# Side-chain swaps in a nanobody against a phage transcriptional protein

The starting design was a nanobody (VHH) of 125 residues, modelled against a phage transcriptional protein from Gammaproteobacteria.

Target sequence: MTAQPTQINLLNHHAAKRLRQLREQMALSRPKFADLLGIPPTTIKNYELGYREIGGGLFLLIANHPDLKQHIDWLLTGQAPSQIAEA

Starting design: QVQLVESGGGLVQAGGSLRLSCAASGFKKGPFIMAWFRRAPGKEREFVAAIRLLEDTTYYADSVKGRFTISRDHAKNTVSLQMNSLRPEDTAVYYCAAADDMITEVDRPEKYDYWGQGTRVTVSA

A model of the two together, with the target as the first chain:
């Protein structure tokens, strides 16, 4: 019988994957993405690889960044924008 | 500078298939959504399909559901439209469109900032 991962660990795992997806869709290396956010590249690496739980400071930086803020809801929840008009 | 280049159009008999491709280049951030629209002779632009590039969520006009499939190639920022069971009413110039900002109303052409020149699809009876 194995212990279940905590809900926070699972949420962080999925957020870390999405963080990497966002960076890669923007065609940015970890150093360039880190420069965009004003944080060390090693912090981005640790978050993406799951070596460290994503700190709230990263989410604050993204939510207040003019080029990244549009992605904060997806980054936190994994949900696509909910207000699509029907064809 | 941003460029969208469509390919794959042509002449096909009803019931046939075509695959359109759109290659995107020159974006500084994104793109985050790509779509296909079409314009038949004498008609307004009509939404066909869209894909959100982070979420992989797809959207289709009712007239093409089940017949067309939009997909993307993560390696090349390339989006494809596989068009099966083609009908004469699918005849149109097909345009690729893209945006680097969030769009909640994916079927509204005025929300897309970048457009290709179009590729013609003709479906004969």
């Amino acid at each position: 019988m194995t212990a279940q991962p905590t809900q926070i660990n699972l949420l962080n795992h999925h957020a870390a994957k999405r963080l990497r997806q966002l960076r890669e869709q923007m065609a940015l290396s970890r150093p360039k993405f880190a420069d965009l956010l004003g944080i060390p590249p090693t912090t981005i690496k640790n978050y993406e690889l799951g070596y460290r739980e994503i700190g709230g400071g990263l989410f604050l930086l993204i939510a207040n960044h003019p080029d990244l803020k549009q992605h904060i809801d997806w980054l936190l929840t994994g949900q696509a924008p909910s207000q699509i008009a029907e064809a | 500078q941003v460029q969208l280049v469509e390919s794959g159009g042509g002449l096909v008999q009803a019931g046939g298939s075509l695959r359109l491709s759109c290659a995107a280049s020159g974006f500084k951030k994104g793109p985050f959504i790509m779509a296909w629209f079409r314009r038949a002779p004498g008609k307004e632009r009509e939404f066909v399909a869209a894909i959100r590039l982070l979420e992989d969520t797809t959207y289709y006009a009712d007239s093409v559901k089940g017949r067309f499939t939009i997909s993307r190639d993560h390696a090349k920022n390339t989006v494809s439209l596989q068009m099966n069971s083609l009908r004469p009413e699918d005849t149109a110039v097909y345009y690729c469109a893209a945006a680097d900002d969030m769009i909640t109303e994916v079927d509204r052409p005025e929300k897309y900032d970048y457009w290709g020149q179009g590729t013609r699809v003709t479906v004969s009876a």

Nothing was measured: every structure and outcome here is a computational prediction. Numbering runs sequentially along each chain and follows no antibody scheme.

All three binding loops, the CDRs, reached the target. In CDR1, K29 formed a salt bridge with target D67, and F32 lay against target L22, Q25, M26 and H71. The binder's P31 backbone and framework residues R72 and N77 hydrogen-bonded to target Q25. In CDR2, L54 rested on the target's helices, flanked by R52 on target P81 and E55 on target W74 and A80. CDR3 made backbone hydrogen bonds from M102 to target Q70 and from T104 to target I84.

Each variant was made from the best design so far, called the parent, and compared with it. All swaps were in the binder.

## L53T

L53, in CDR2, only grazed target Q25. Carrying L53T, the binder was predicted to be impaired in binding relative to the parent, which was kept. The variant could not be placed reliably on the target. So slight a contact hardly explains the loss, though a beta-branched threonine may have altered the loop's shape.

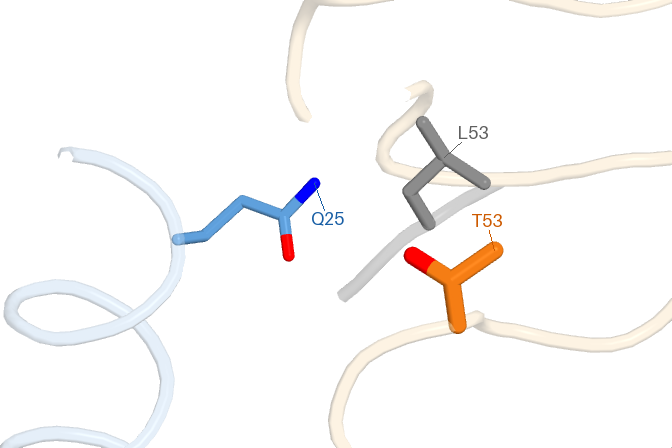
L53T beside target Q25, with the old side chain in gray, the new one in orange and the target in blue. Dashes in these pictures mark polar contacts in a single prediction; the description keeps to bonds found in a majority of the models.

## L54M

L54 nestled among target Q21, L22, Q25, H71 and W74. The predicted consequence of L54M for complex formation was a loss, and the swap was dropped. No dependable pose emerged. Methionine is hydrophobic too, but longer and more flexible, so this site may depend on leucine's shape.

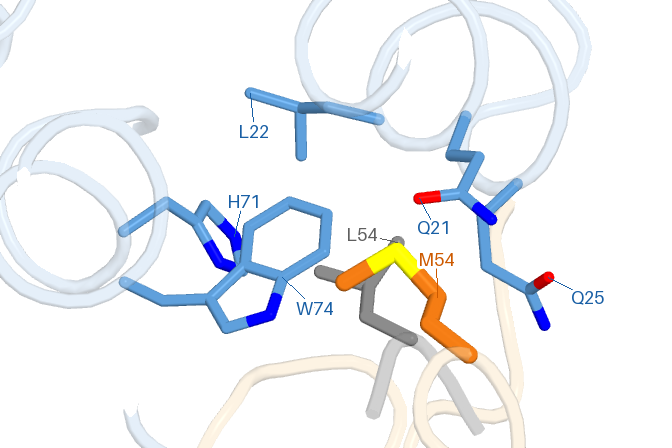
L54M among target Q21, L22, Q25, H71 and W74.

## L54W

The same leucine, seated against the helical patch around target L22 and W74, became tryptophan. The L54W variant was predicted to bind the target worse, so leucine stayed. Its placement was uncertain, but a rigid double ring was plausibly too bulky for the space.

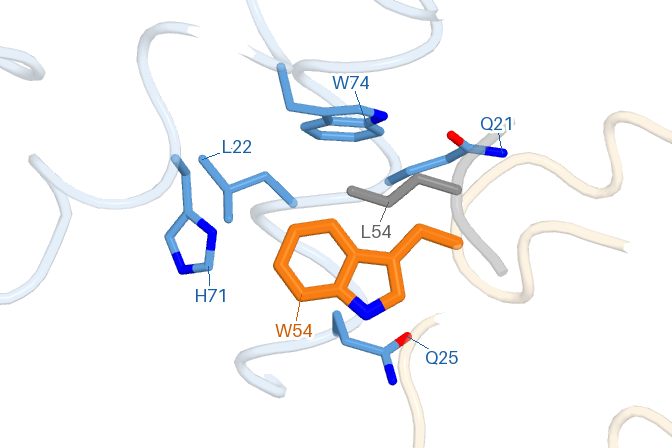
L54W with target Q21, L22, Q25, H71 and W74.

## D101Y

D101, in CDR3, made only glancing contact with target Q70. With D101Y, the binder was impaired in modelled binding, and the parent stood. The new contacts could not be assigned with confidence, and the old one offers little explanation.

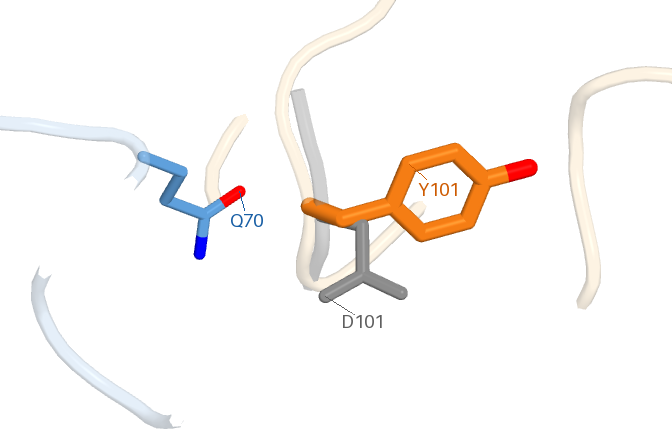
D101Y near target Q70, with the variant laid onto the parent's pose.

## E55F

E55 lay against target W74 and A80. For complex formation, the computed result of E55F was a loss, and glutamate was retained. The variant had no trustworthy pose. Nonpolar neighbours might seem to invite a phenyl ring, but glutamate can offer them its methylene groups while keeping its charge in water, which may have suited this spot better.

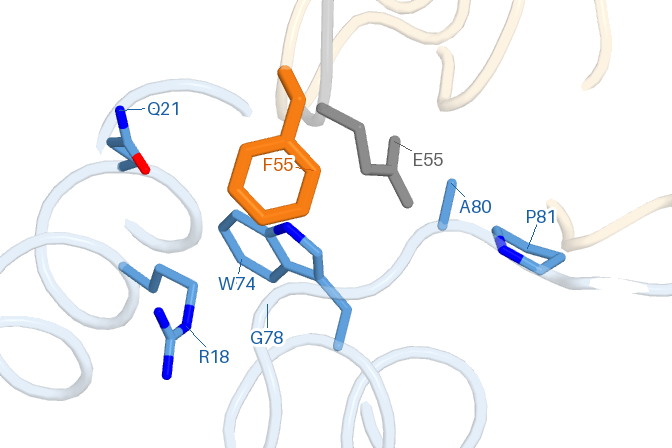
E55F overlaid on the parent's pose, with target residues including W74, A80 and P81.

## T104D + D107P

In CDR3, T104 shared a backbone hydrogen bond with target I84, while D107 brushed target A85. The T104D + D107P variant was expected to bind worse than the parent and was set aside. Its position on the target was unresolved. Proline restricts the backbone, and the pair also moved a negative charge along the loop, so either swap could have been responsible.

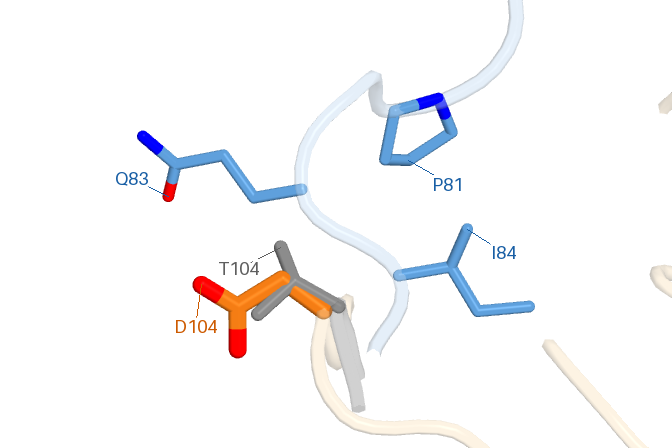
T104D near target P81, Q83 and I84, superimposed on the parent's pose.

## R52V + L53N

R52 leaned on target P81, and L53 skimmed target Q25. Carrying R52V + L53N, the binder had weaker predicted binding than the parent, and neither swap was kept. No reliable complex was obtained. Valine may have been too short to reach target P81, but the polar asparagine could also have unsettled CDR2.

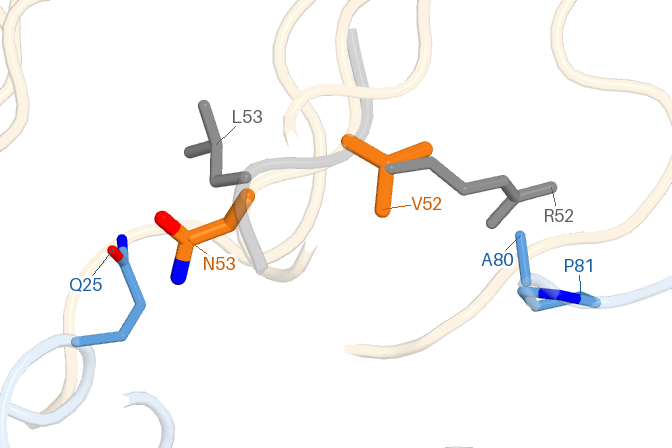
R52V + L53N laid onto the parent's pose, beside target Q25, A80 and P81.

## G30L + R52V

G30, in CDR1, lightly touched target Q25 and M26, while R52 met target P81. The modelled effect of G30L + R52V on complex formation was a loss, leaving the parent in place. The variant's pose was uncertain. R52V was common to this pair and the previous one, but it was never tried alone, and replacing glycine can itself strain a loop.

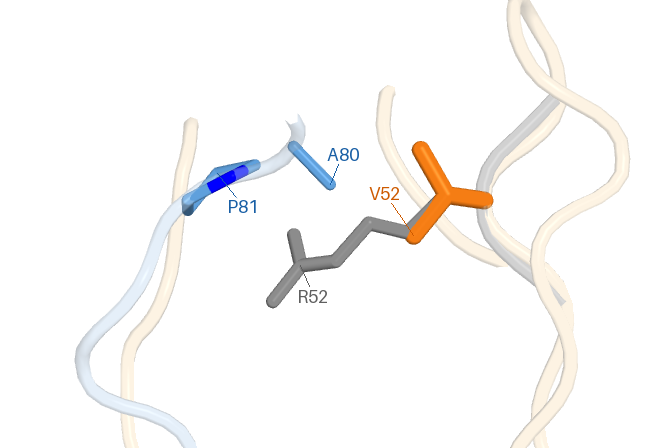
R52V with target A80 and P81, shown in the parent's pose.

## K29Y + E105Y

K29 lay against target D67 and formed a salt bridge with it, whereas E105 scarcely reached target Q83 and I84. The K29Y + E105Y variant was predicted to bind the target far better and became the parent.

Y29 spread across target M26, L28 and D67, and Y105 settled against target I84. Covering these largely hydrophobic side chains with aromatic rings probably outweighed the lost salt bridge, since exposed charge pairs often contribute little in water. The share due to each tyrosine is unknown.

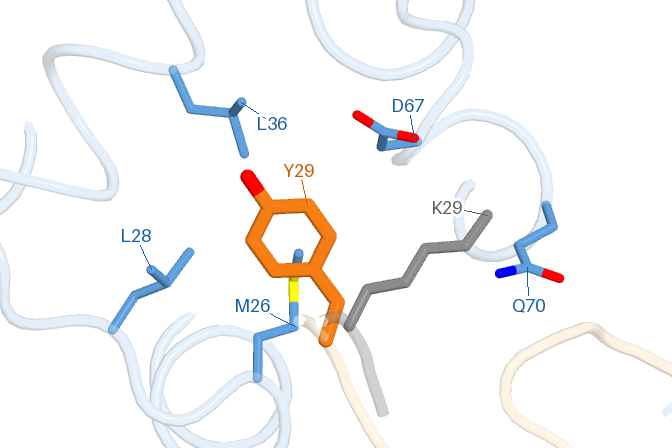
K29Y with target M26, L28, L36, D67 and Q70.

## D101K + M102L

D101 grazed target Q70. M102 contacted target Q70 and P81, and its backbone hydrogen-bonded to that glutamine. Carrying D101K + M102L, the binder was improved in predicted binding, and both swaps joined the tyrosines in the new parent.

K101 still only brushed target Q70. L102 kept the backbone bond and the contact with target P81 but no longer rested against the glutamine. These contacts do not explain the gain, which might reflect either the charge reversal or the less flexible leucine.

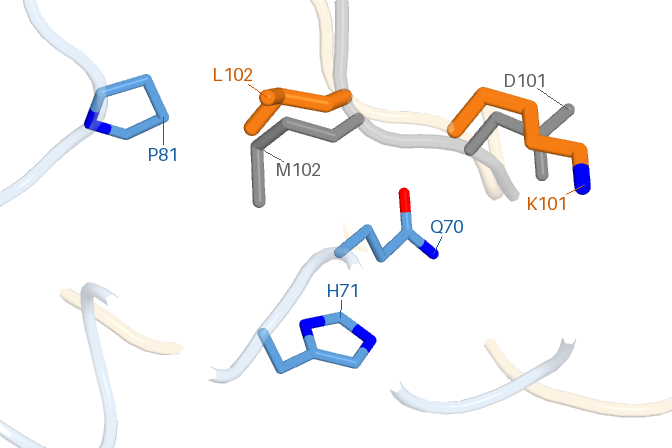
D101K + M102L beside target Q70, H71 and P81.

## R52E + L53D

R52 still rested on target P81, with L53 at the fringe of target Q25. The predicted consequence of R52E + L53D was a large loss in complex formation, and the pair was discarded. The variant could not be positioned with confidence. Two new carboxylates close to the binder's own E55 may have repelled one another or been costly to withdraw from water.

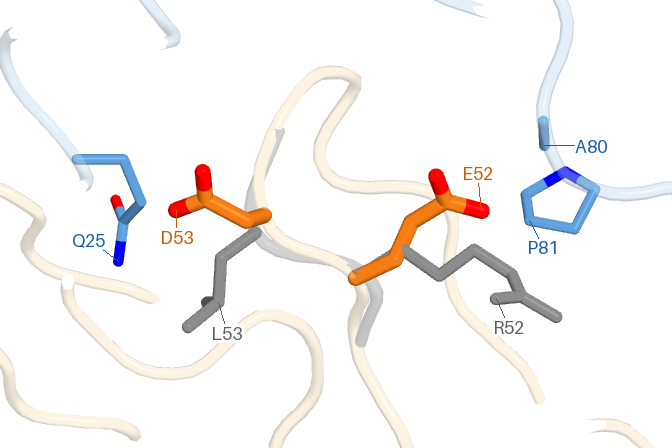
R52E + L53D superimposed on the parent's pose, near target Q25, A80 and P81.

## L54V

In this parent, L54 contacted target Q21, L22, Q25 and W74. The L54V variant was computed to bind the target far worse and was not kept.

Valine touched the same residues. Elsewhere, binder E55 lost its contact with target A80, and binder L102 came to rest against target Q70. Being a carbon shorter, valine perhaps filled the site less snugly and shifted the loops. Together with the methionine and tryptophan results, this suggests a site closely matched to leucine.

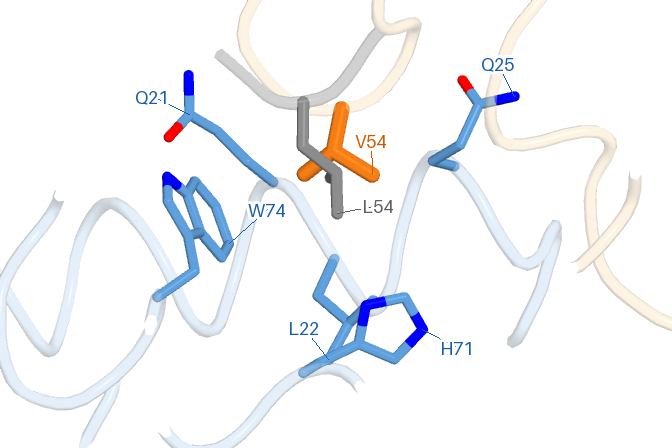
L54V among target Q21, L22, Q25, H71 and W74.

## E55F + T104Y

E55 sat against target W74 and A80, while T104 by now only skimmed target S82 and Q83. Bearing E55F + T104Y, the binder was predicted to be greatly impaired in binding, so the parent remained.

F55 touched target W74, A80 and P81. Y104 also lay on target P81 and made a backbone hydrogen bond to target S82. The added contacts do not account for the loss. E55F had been unfavorable alone in an earlier parent and may have contributed again, though T104Y cannot be cleared.

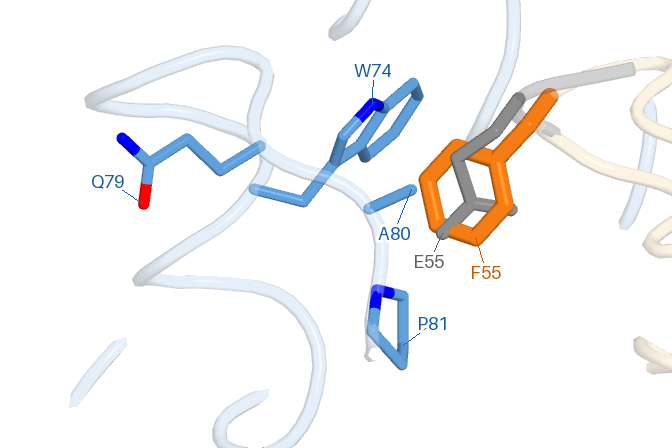
E55F beside target W74, Q79, A80 and P81.

## G30D + Y105W

G30 was just in reach of target Q25 and M26, and Y105 in this parent lay against target Q83 and A85. For complex formation, G30D + Y105W meant a large predicted loss, and neither swap went forward. No credible pose was found. CDR1 may need glycine's backbone freedom, or tryptophan may have fitted poorly in place of tyrosine.

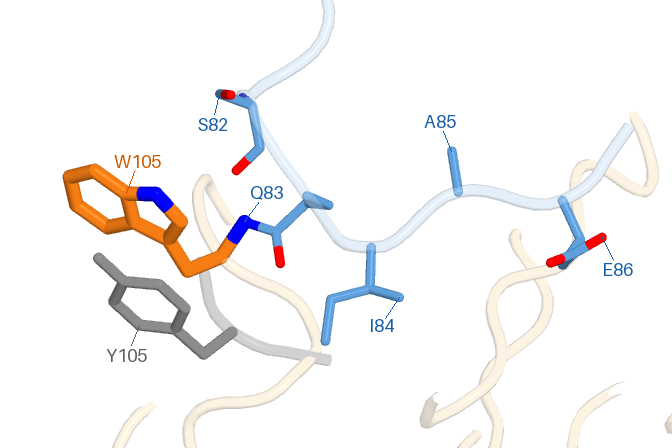
Y105W alongside target S82, Q83, I84, A85 and E86.

## L102F

L102 contacted target P81 and hydrogen-bonded through its backbone to target Q70. The L102F variant was predicted to bind far worse than the parent and was dropped. Phenylalanine preserved both interactions, so the contacts alone give no reason. Its larger, rigid ring may have been hard to accommodate between CDR3 and the target.

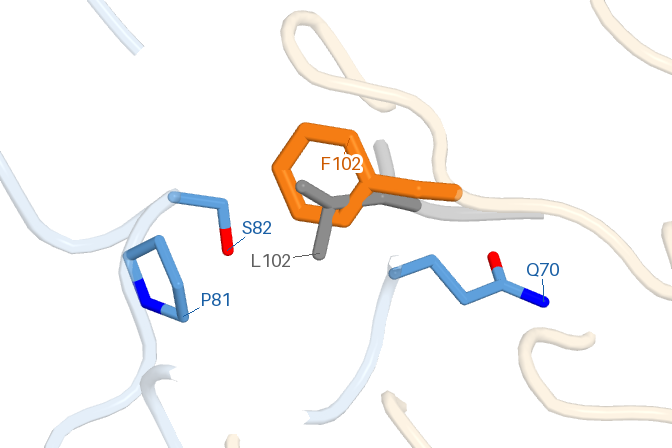
L102F near target Q70, P81 and S82.

## L102V

The same leucine, resting on target P81 and backbone-bonded to target Q70, became valine. Carrying L102V, the binder was improved in computed binding and became the parent.

V102 kept the backbone bond and lay against target Q70 instead of P81. Binder T104 also gained a backbone hydrogen bond to target Q83. The compact side chain probably let CDR3 settle more comfortably, a reading consistent with the phenylalanine result. Because this swap came alone, the gain can be assigned to it.

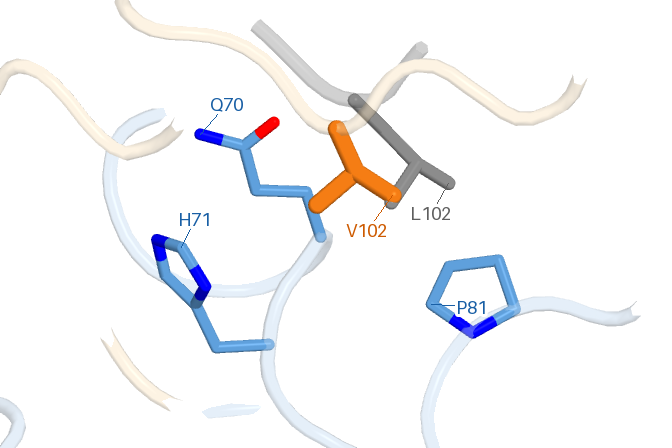
L102V with target Q70, H71 and P81.

## F32I + V102L

F32 spanned target L22, Q25, M26 and H71, while V102 touched target Q70 and bonded to it through the backbone. The expected consequence of F32I + V102L for complex formation was a loss, and the parent was retained.

I32 reached only target H71. L102 kept the backbone bond but returned to target P81, and binder L54 exchanged its contact with target Q21 for one with H71. Losing the ring's broad coverage plausibly hurt. However, V102L reversed a favorable swap, so the cost of F32I itself is uncertain.

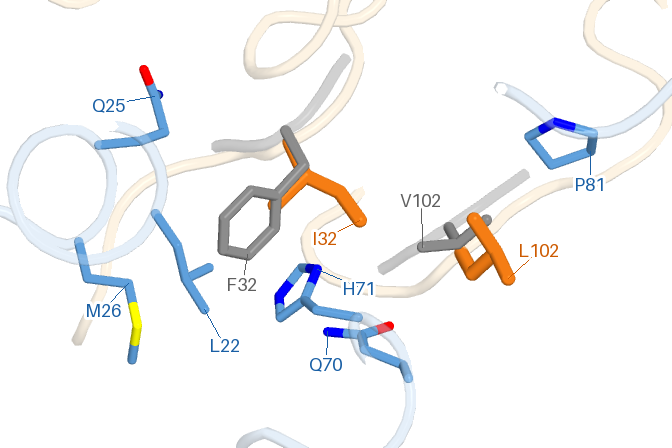
F32I + V102L with target L22, Q25, M26, Q70, H71 and P81.

## The final design: K29Y + D101K + M102V + E105Y

The best design overall was the L102V variant, which differed from the start at four positions and was predicted to bind far better than it, with a confidently modelled interface.

Final sequence: QVQLVESGGGLVQAGGSLRLSCAASGFKYGPFIMAWFRRAPGKEREFVAAIRLLEDTTYYADSVKGRFTISRDHAKNTVSLQMNSLRPEDTAVYYCAAADKVITYVDRPEKYDYWGQGTRVTVSA

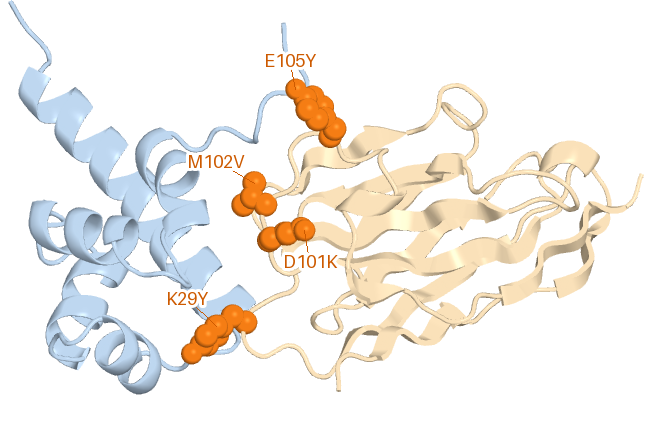
The whole final complex, with the target in pale blue, the binder in pale orange and the side chains that differ from the start as orange spheres.

## What this target wants from a binder

The predictions favored well-fitted hydrophobic side chains on the helical surface formed by target Q21, L22, Q25, M26, H71 and W74. Binder F32 supplied a broad ring, and L54 outperformed methionine, tryptophan and valine. Binder P31, R72 and N77 provided hydrogen bonds to target Q25, although these positions were never varied.

Around that core, the predictions favored tyrosines at binder positions 29 and 105, introduced together, with the first covering target M26, L28 and D67 and the second target I84. At binder position 102, compact valine did best. In that design, CDR3 made backbone hydrogen bonds from D100 and V102 to target Q70 and from T104 to target Q83, which binder Y59 also contacted. Binder K101 was carried along without a separate test.

The clearest things to avoid in the binder, by these predictions, were reshaping L54 and placing phenylalanine at 55 or 102. Every variant that changed G30, R52, L53 or T104 also fared worse, though among these only L53 was swapped alone. Overall, the predictions favored side chains sized to their sites, and extra bulk or extra contacts were no guarantee of a gain.